The target is the protein with UniProt accession Q9YBD5.

Target sequence: MEGEGLLVRKIRSGVVIDHIPPGRAFTMLKALGLLPPRGYRWRIAVVINAESSKLGRKDILKIEGYKPRQRDLEVLGIIAPGATFNVIEDYKVVEKVKLKLPEESQGVLRCPNPTCITRKEREKAVSKMVLVSQDPPAYRCVYCGTTVMGDEIHDLISP

Starting nanobody, numbered sequentially along the chain: EVQLVESGGGVVQPGGSLRLSCAASGFWFSEFAMSWVRQAPGKGPEWVSSIYSYSGRTQYADSVKGRFTISRDNSKNTLYLQMNSLRPEDTALYYCAKDFYSWLKHDWSSQGTLVTVSS

Backbone model:
């Protein structure tokens, strides 16, 4: 049945992200700006390589007291499309969202092309990346046409 | 706090080689792309090279492609730049930076490492 036993006690309030593909939990913390030491203001539980009936193996991330921002769903959807994002209040799930790749990203995914106009300080152009493939995930820069795919996309998330 | 400490600079003749190192601390080095940036006297910063965290894929400015090699050792939290066939125009203060972005707006307080190429 469920291979998703509770390795960490329930949280009163905050966010639980479940069904994370193995190896992505710390990438999520990085993208949220919550890696230690900055993340120490939050009580954070990270479960690595847990059993999952859905995925075989998964990571789980619990962030007590965290109030998610609108950009967080975009960021986390880039890292782990298909994962389950749960908002917790009074020990209960009050909102559940299946993360998905955004169709476009403005100011969140940066272009990796060093000659792109968005990399030039004086031009003030904001990056815009559009989704061109779901599997493997791939984005294309609207300014220079550079395409990036797979796990390399994670390096492009703006802090 | 994030710290990046560059070393390995010096004075070298044209055609020579140097290997720069950047010791990183205060952040999860293996989770970030890393870059080298240089600033020649009287000029603005110039991006030199970057390396991805996950794939290890590298990128180079045209002015250094074929001569410079960026690498990293995640177990030592260290970024490297092997510089071969050095030219007088490579003379600059060299900095490492976290991420692909221009380091101009980062407040890392690093001093860089000076490379002087002269006959």
């Amino acid at each position: 049945m469920e291979g998703e036993g509770l390795l960490v006690r329930k949280i009163r309030s905050g966010v639980v992200i479940d069904h994370i593909p193995p190896g992505r939990a710390f990438t999520m913390l990085k993208a949220l700006g919550l890696l230690p030491p900055r993340g120490y203001r939050w009580r954070i539980a990270v479960v690595i390589n847990a059993e999952s009936s859905k995925l075989g193996r998964k990571d789980i991330l619990k962030i007590e007291g965290y109030k998610p921002r609108q950009r967080d769903l975009e960021v986390l959807g880039i890292i782990a499309p298909g994962a389950t994002f749960n908002v917790i209040e009074d020990y209960k799930v009050v909102e559940k969202v299946k993360l998905k790749l955004p169709e476009e990203s403005q100011g969140v995914l940066r272009c990796p092309n060093p000659t792109c106009i968005t990399r030039k300080e004086r031009e003030k152009a904001v990056s815009k990346m559009v989704l061109v493939s779901q599997d493997p995930p791939a984005y294309r820069c609207v300014y220079c046409g550079t395409t990036v795919m797979g796990d390399e996309i994670h390096d492009l998330i703006s802090p | 706090e994030v710290q990046l400490v560059e070393s390995g600079g010096g004075v070298v003749q044209p055609g020579g080689s140097l290997r720069l190192s950047c010791a990183a601390s205060g952040f999860w080095f293996s989770e970030f792309a890393m870059s080298w940036v240089r600033q020649a006297p009287g000029k603005g910063p110039e991006w030199v090279s970057s390396i991805y965290s996950y794939s290890g894929r590298t990128q180079y400015a045209d002015s250094v492609k074929g001569r410079f090699t960026i690498s990293r050792d995640n177990s030592k939290n260290t970024l490297y730049l092997q510089m071969n066939s050095l030219r007088p125009e490579d003379t600059a203060l060299y900095y490492c930076a976290k991420d692909f972005y221009s380091w101009l707006k980062h407040d890392w307080s690093s001093q860089g490492t000076l490379v002087t190429v002269s006959s």

The structures here were computed, not measured, so read every effect on binding as a prediction.

## Design 1: E31→W

The E31→W variant showed reduced predicted binding to the target. In the starting binder, the backbone of E31 hydrogen-bonded to target K30; with tryptophan there, the complex could not be modelled reliably. A backbone bond does not itself require glutamate, so the likelier problem was the bulk of the indole or the loss of negative charge beside the lysine. The starting sequence remained the working design.

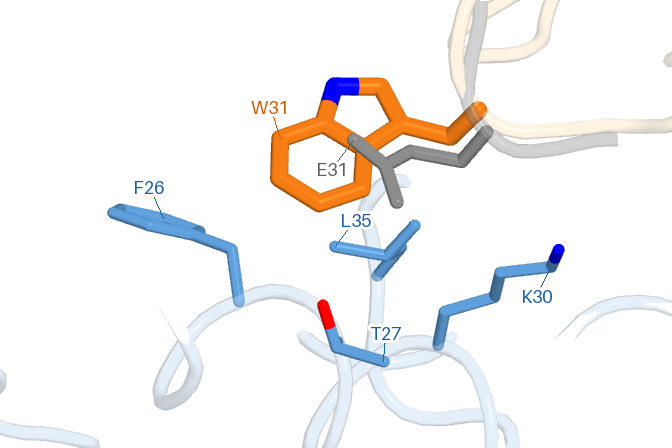
E31→W near target F26, T27, K30 and L35, with the old side chain gray, the new one orange and target residues blue. These views use one predicted model apiece and draw its polar contacts as dashes; the discussion ignores those that don't recur across predictions.

## Design 2: D99→E + F100→Y

The D99→E + F100→Y variant was predicted to be a far weaker binder than the working design. Binder D99 had formed a salt bridge with target R110, while F100 lay against target L156 and made a backbone hydrogen bond to R119. The variant had no dependable binding pose. An extra methylene or ring hydroxyl may have been too much for this patch, but neither was tested alone, and both were dropped.

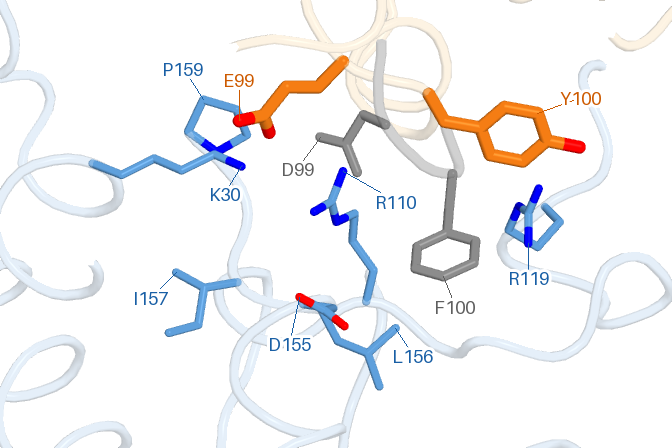
D99→E + F100→Y among target residues including R110, R119, D155 and L156.

## Design 3: G26→Y

Against the target, the G26→Y variant performed about on par with the working design in the predictions. The glycine had only grazed target P37, and the tyrosine found no lasting partner. Elsewhere, binder W103 picked up target P114, while binder Y54 lost its contacts with T27, D151 and H154. The change was not kept.

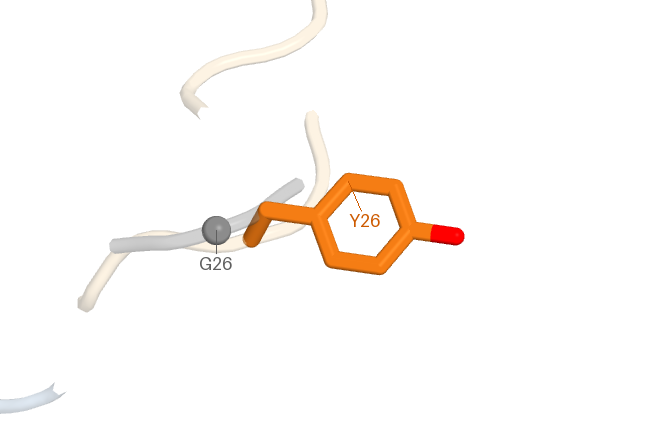
G26→Y, with no target residue near enough to draw.

## Design 4: W28→F + Q59→M

With W28→F + Q59→M, the modelled association with the target improved. Binder W28 had rested on target F26 and L35; the smaller phenyl ring kept both and added P36, suggesting a better fit to this hydrophobic patch. Methionine gave up the hydrogen bond from binder Q59 to the backbone of target P112 and only brushed that proline. Binder Y54 also lost its packing against H154 and D155. Neither change can be credited alone, and both entered the working design.

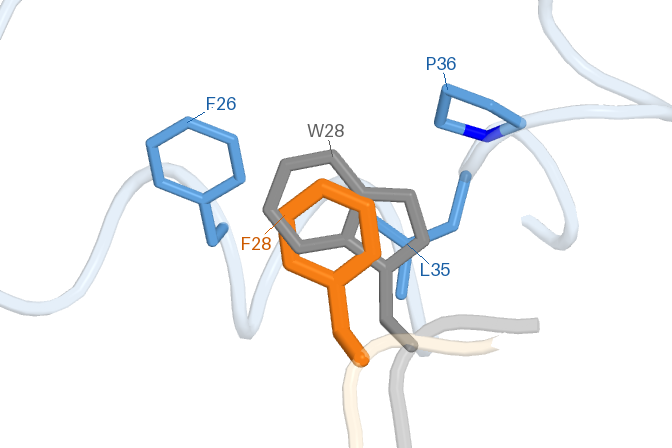
W28→F beside target F26, L35 and P36.

## Design 5: F28→W + S55→N

When it came to F28→W + S55→N, predicted binding got much worse. Binder F28 had covered the hydrophobic patch, and S55 had nestled against target E152 and hydrogen-bonded to it. The variant could not be placed with confidence. Since the starting binder accommodated W28, suspicion falls more on asparagine, which may not reproduce the short reach of the serine hydroxyl. Neither change was retained.

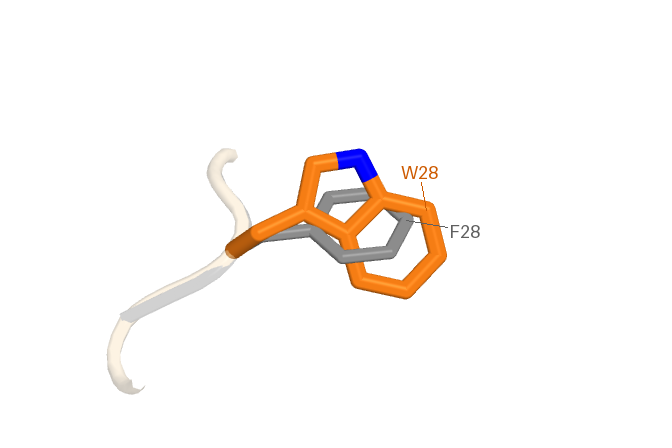
F28→W, with the old binder superposed on the new pose and no target residue close enough to show.

## Design 6: F28→W + A33→V

Against the working design, F28→W + A33→V was predicted to leave the nanobody a far poorer binder. Binder A33 had sat against target D155, where a branched valine could plausibly crowd the interface. No trustworthy pose emerged to check this, and putting tryptophan back on the hydrophobic patch may also have contributed. The working design kept F28 and A33.

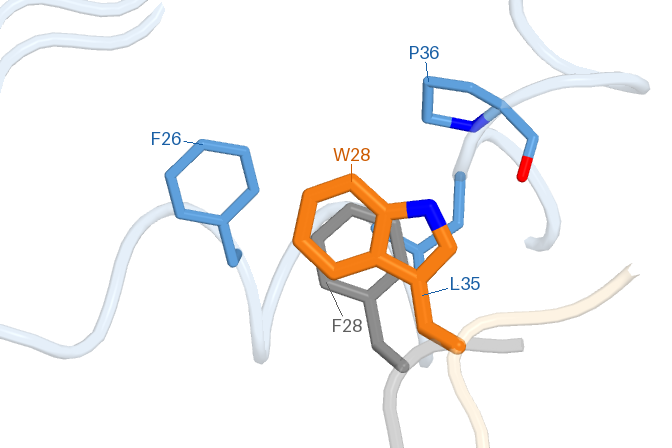
F28→W with target F26, L35 and P36.

## Design 7: Y54→Q

The Y54→Q variant showed improved computed binding and became the working design. By this stage binder Y54 was packing only against target D151, and glutamine made no persistent contact at all. A flexible polar side chain may suit the spot better than an underused ring, but the contacts do not explain the gain.

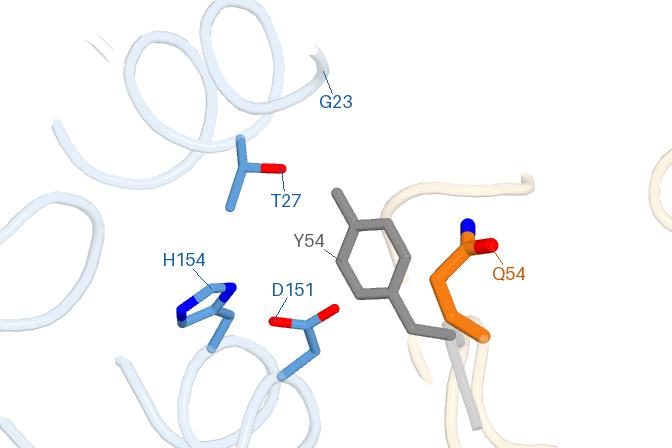
Y54→Q near target G23, T27, D151 and H154.

## Design 8: S53→K + L104→D

The S53→K + L104→D variant was modelled as a much weaker binder than the working design and was set aside. Binder S53 had hydrogen-bonded to target D155 through both backbone and side chain, whereas L104 only skimmed target R119 and E121. The new complex was too uncertain to interpret. Lysine complements aspartate in charge but may be too long to replace that serine, although a cost from D104 cannot be excluded.

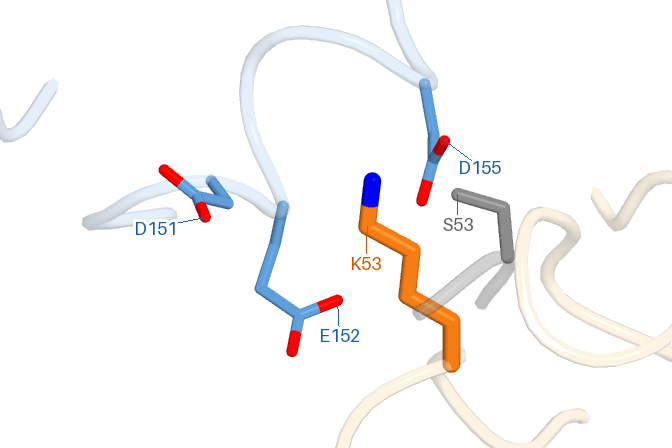
S53→K beside target D151, E152 and D155.

## Design 9: F28→M + S55→R

Against the target, the F28→M + S55→R variant was predicted to perform far worse than the working design. It removed both the ring lying on target F26, L35 and P36 and the hydroxyl bonded to target E152, and no convincing pose remained. Either loss could be responsible, though the result fits a preference for a small residue at binder position 55. Both changes were discarded.

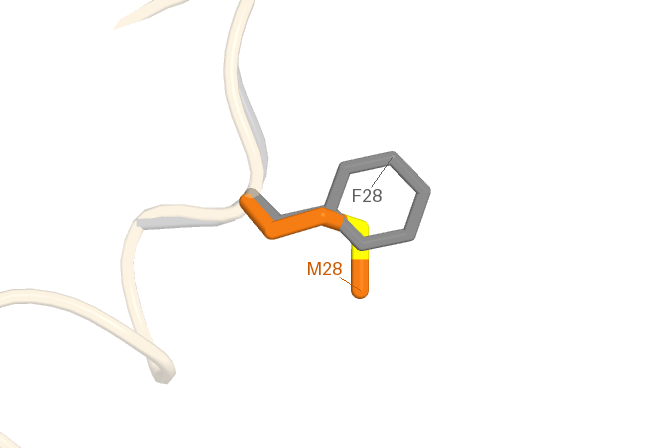
F28→M, with the old binder overlaid on the new pose and no target residue within drawing range.

## Design 10: F28→Y + L104→W

With F28→Y + L104→W, the predicted association deteriorated, so the working design stood. Binder Y28 kept target L35 and P36 but lost F26, perhaps because its hydroxyl suited the nonpolar patch poorly. W104 spread across target T118, R119, K120 and E121, and its neighbours rearranged. Binder D99 gained a salt bridge to R110, and Y101 and S102 gained hydrogen bonds to R119, but Y101 lost its bond to the R110 backbone and its packing on both arginines. The added contacts apparently did not repay the losses.

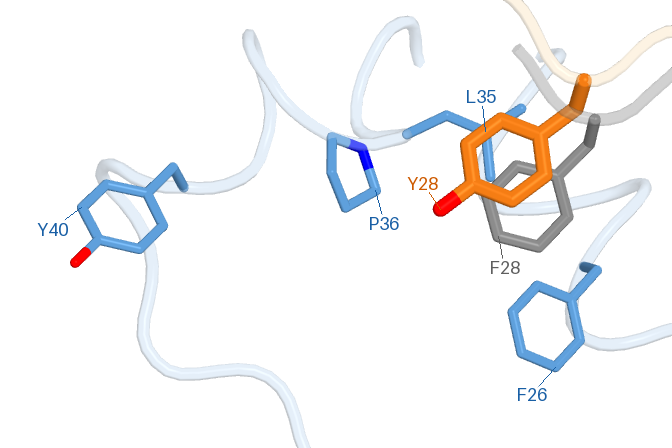
F28→Y with target F26, L35, P36 and Y40.

## Design 11: F32→Y + L104→E

As for F32→Y + L104→E, predicted binding got better. Binder Y32 leaned on target K30 as the phenylalanine had. E104 replaced a marginal leucine contact with salt bridges to target R110 and R119. In addition, binder Y52 gained packing on target V148, and R57 a hydrogen bond to the backbone of target T147. Charge pairing with the arginines is the most natural explanation, though it was not isolated. Both changes were carried forward.

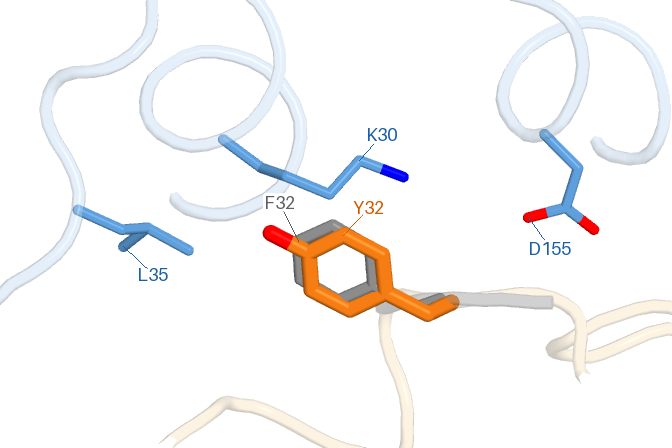
F32→Y near target K30, L35 and D155.

## Design 12: K105→N

Against the working design, K105→N was predicted to leave binding essentially unchanged. Neither lysine nor asparagine engaged the target consistently. Binder E31 gained packing on target K30, while the recent contacts with V148 and T147 disappeared, suggesting that those two were not essential. The working design kept K105.

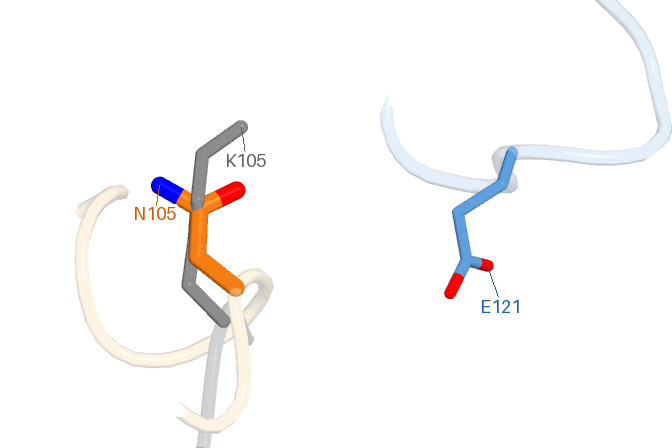
K105→N near target E121.

## Design 13: Y32→D + F100→M

The Y32→D + F100→M variant showed roughly unchanged predicted binding. Binder D32 stayed against target K30 and added a salt bridge to it. M100 preserved the phenylalanine's packing on target P112 and D155 and its backbone bond to R119, but lost L156. Binder Y101 gained target C111, and the V148 and T147 contacts again fell away. Gains and losses may have cancelled, and the pair was not adopted.

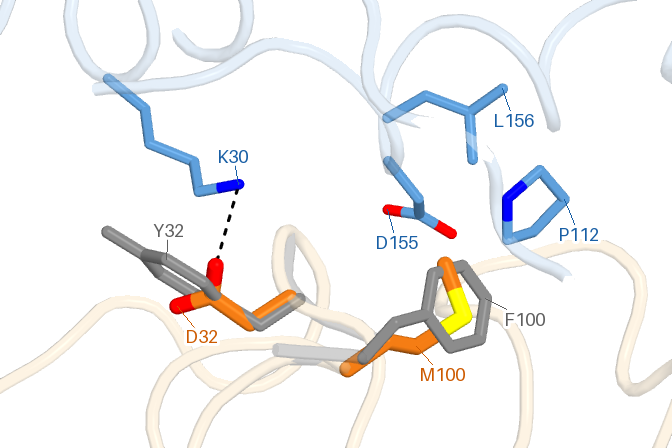
Y32→D + F100→M with target K30, P112, D155 and L156.

## Design 14: F100→R

The F100→R variant was predicted to be a far weaker binder than the working design and was rejected. Arginine made backbone hydrogen bonds to target R110 and R119 but lost all the packing on P112, D155 and L156. Binder E31, Y52 and R57 also lost contacts, and gains between M59 and target P114 and between D99 and target R110 did not compensate. Position 100 probably needs nonpolar bulk, and a positive charge near two target arginines may add to the penalty.

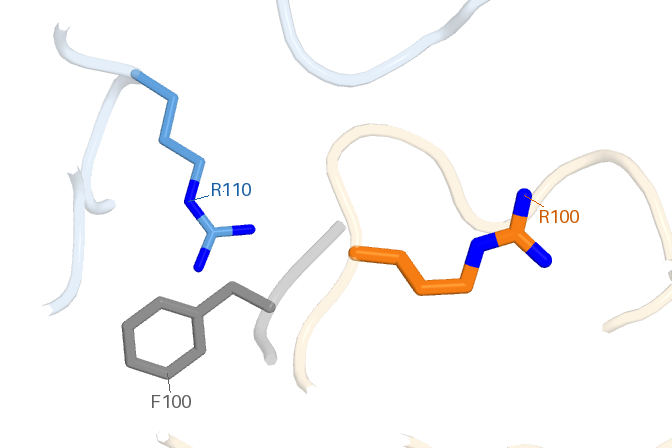
F100→R near target R110, with the old binder superposed on the new pose.

## The final design

Design 11 was the best overall, with predicted binding far better than the start. It carried W28→F + F32→Y + Y54→Q + Q59→M + L104→E.

Final sequence: EVQLVESGGGVVQPGGSLRLSCAASGFFFSEYAMSWVRQAPGKGPEWVSSIYSQSGRTMYADSVKGRFTISRDNSKNTLYLQMNSLRPEDTALYYCAKDFYSWEKHDWSSQGTLVTVSS

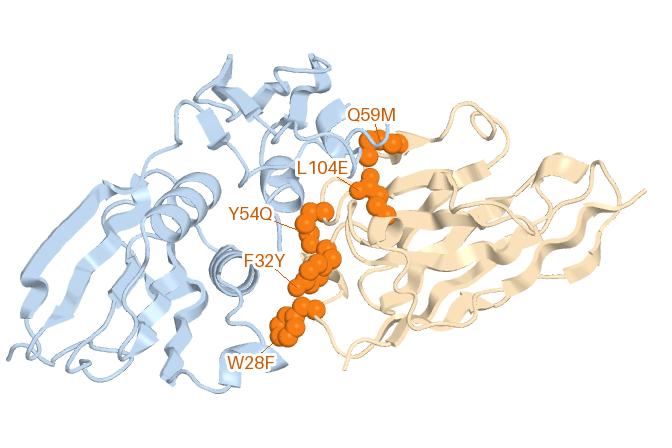
The whole final complex, with the target pale blue, the binder pale orange and side chains that differ from the start as orange spheres.

## What this target wants

The predictions favor nonpolar side chains at two binder sites: phenylalanine at 28 against target F26 and L35, and phenylalanine, or perhaps methionine, at 100 against target P112, D155 and L156. Binder W47 and M59 add packing on target P114 and P112.

Along the helix bearing target E152 and D155, they favor small binder residues, A33, S53 and S55, supported by packing from Y52 and a salt bridge from R57. Target R110 and R119 are well served by binder Y101 and a glutamate at 104, and target K30 by binder E31 and Y32. Position 54 did better with glutamine than tyrosine, while the changes at 26 and 105 mattered little.

The predictions argue most directly against tryptophan at 31 and arginine at 100. Larger residues at 33, 53 and 55 also look risky, even when their charge complements the target, as does D99→E + F100→Y, but that evidence comes only from paired changes.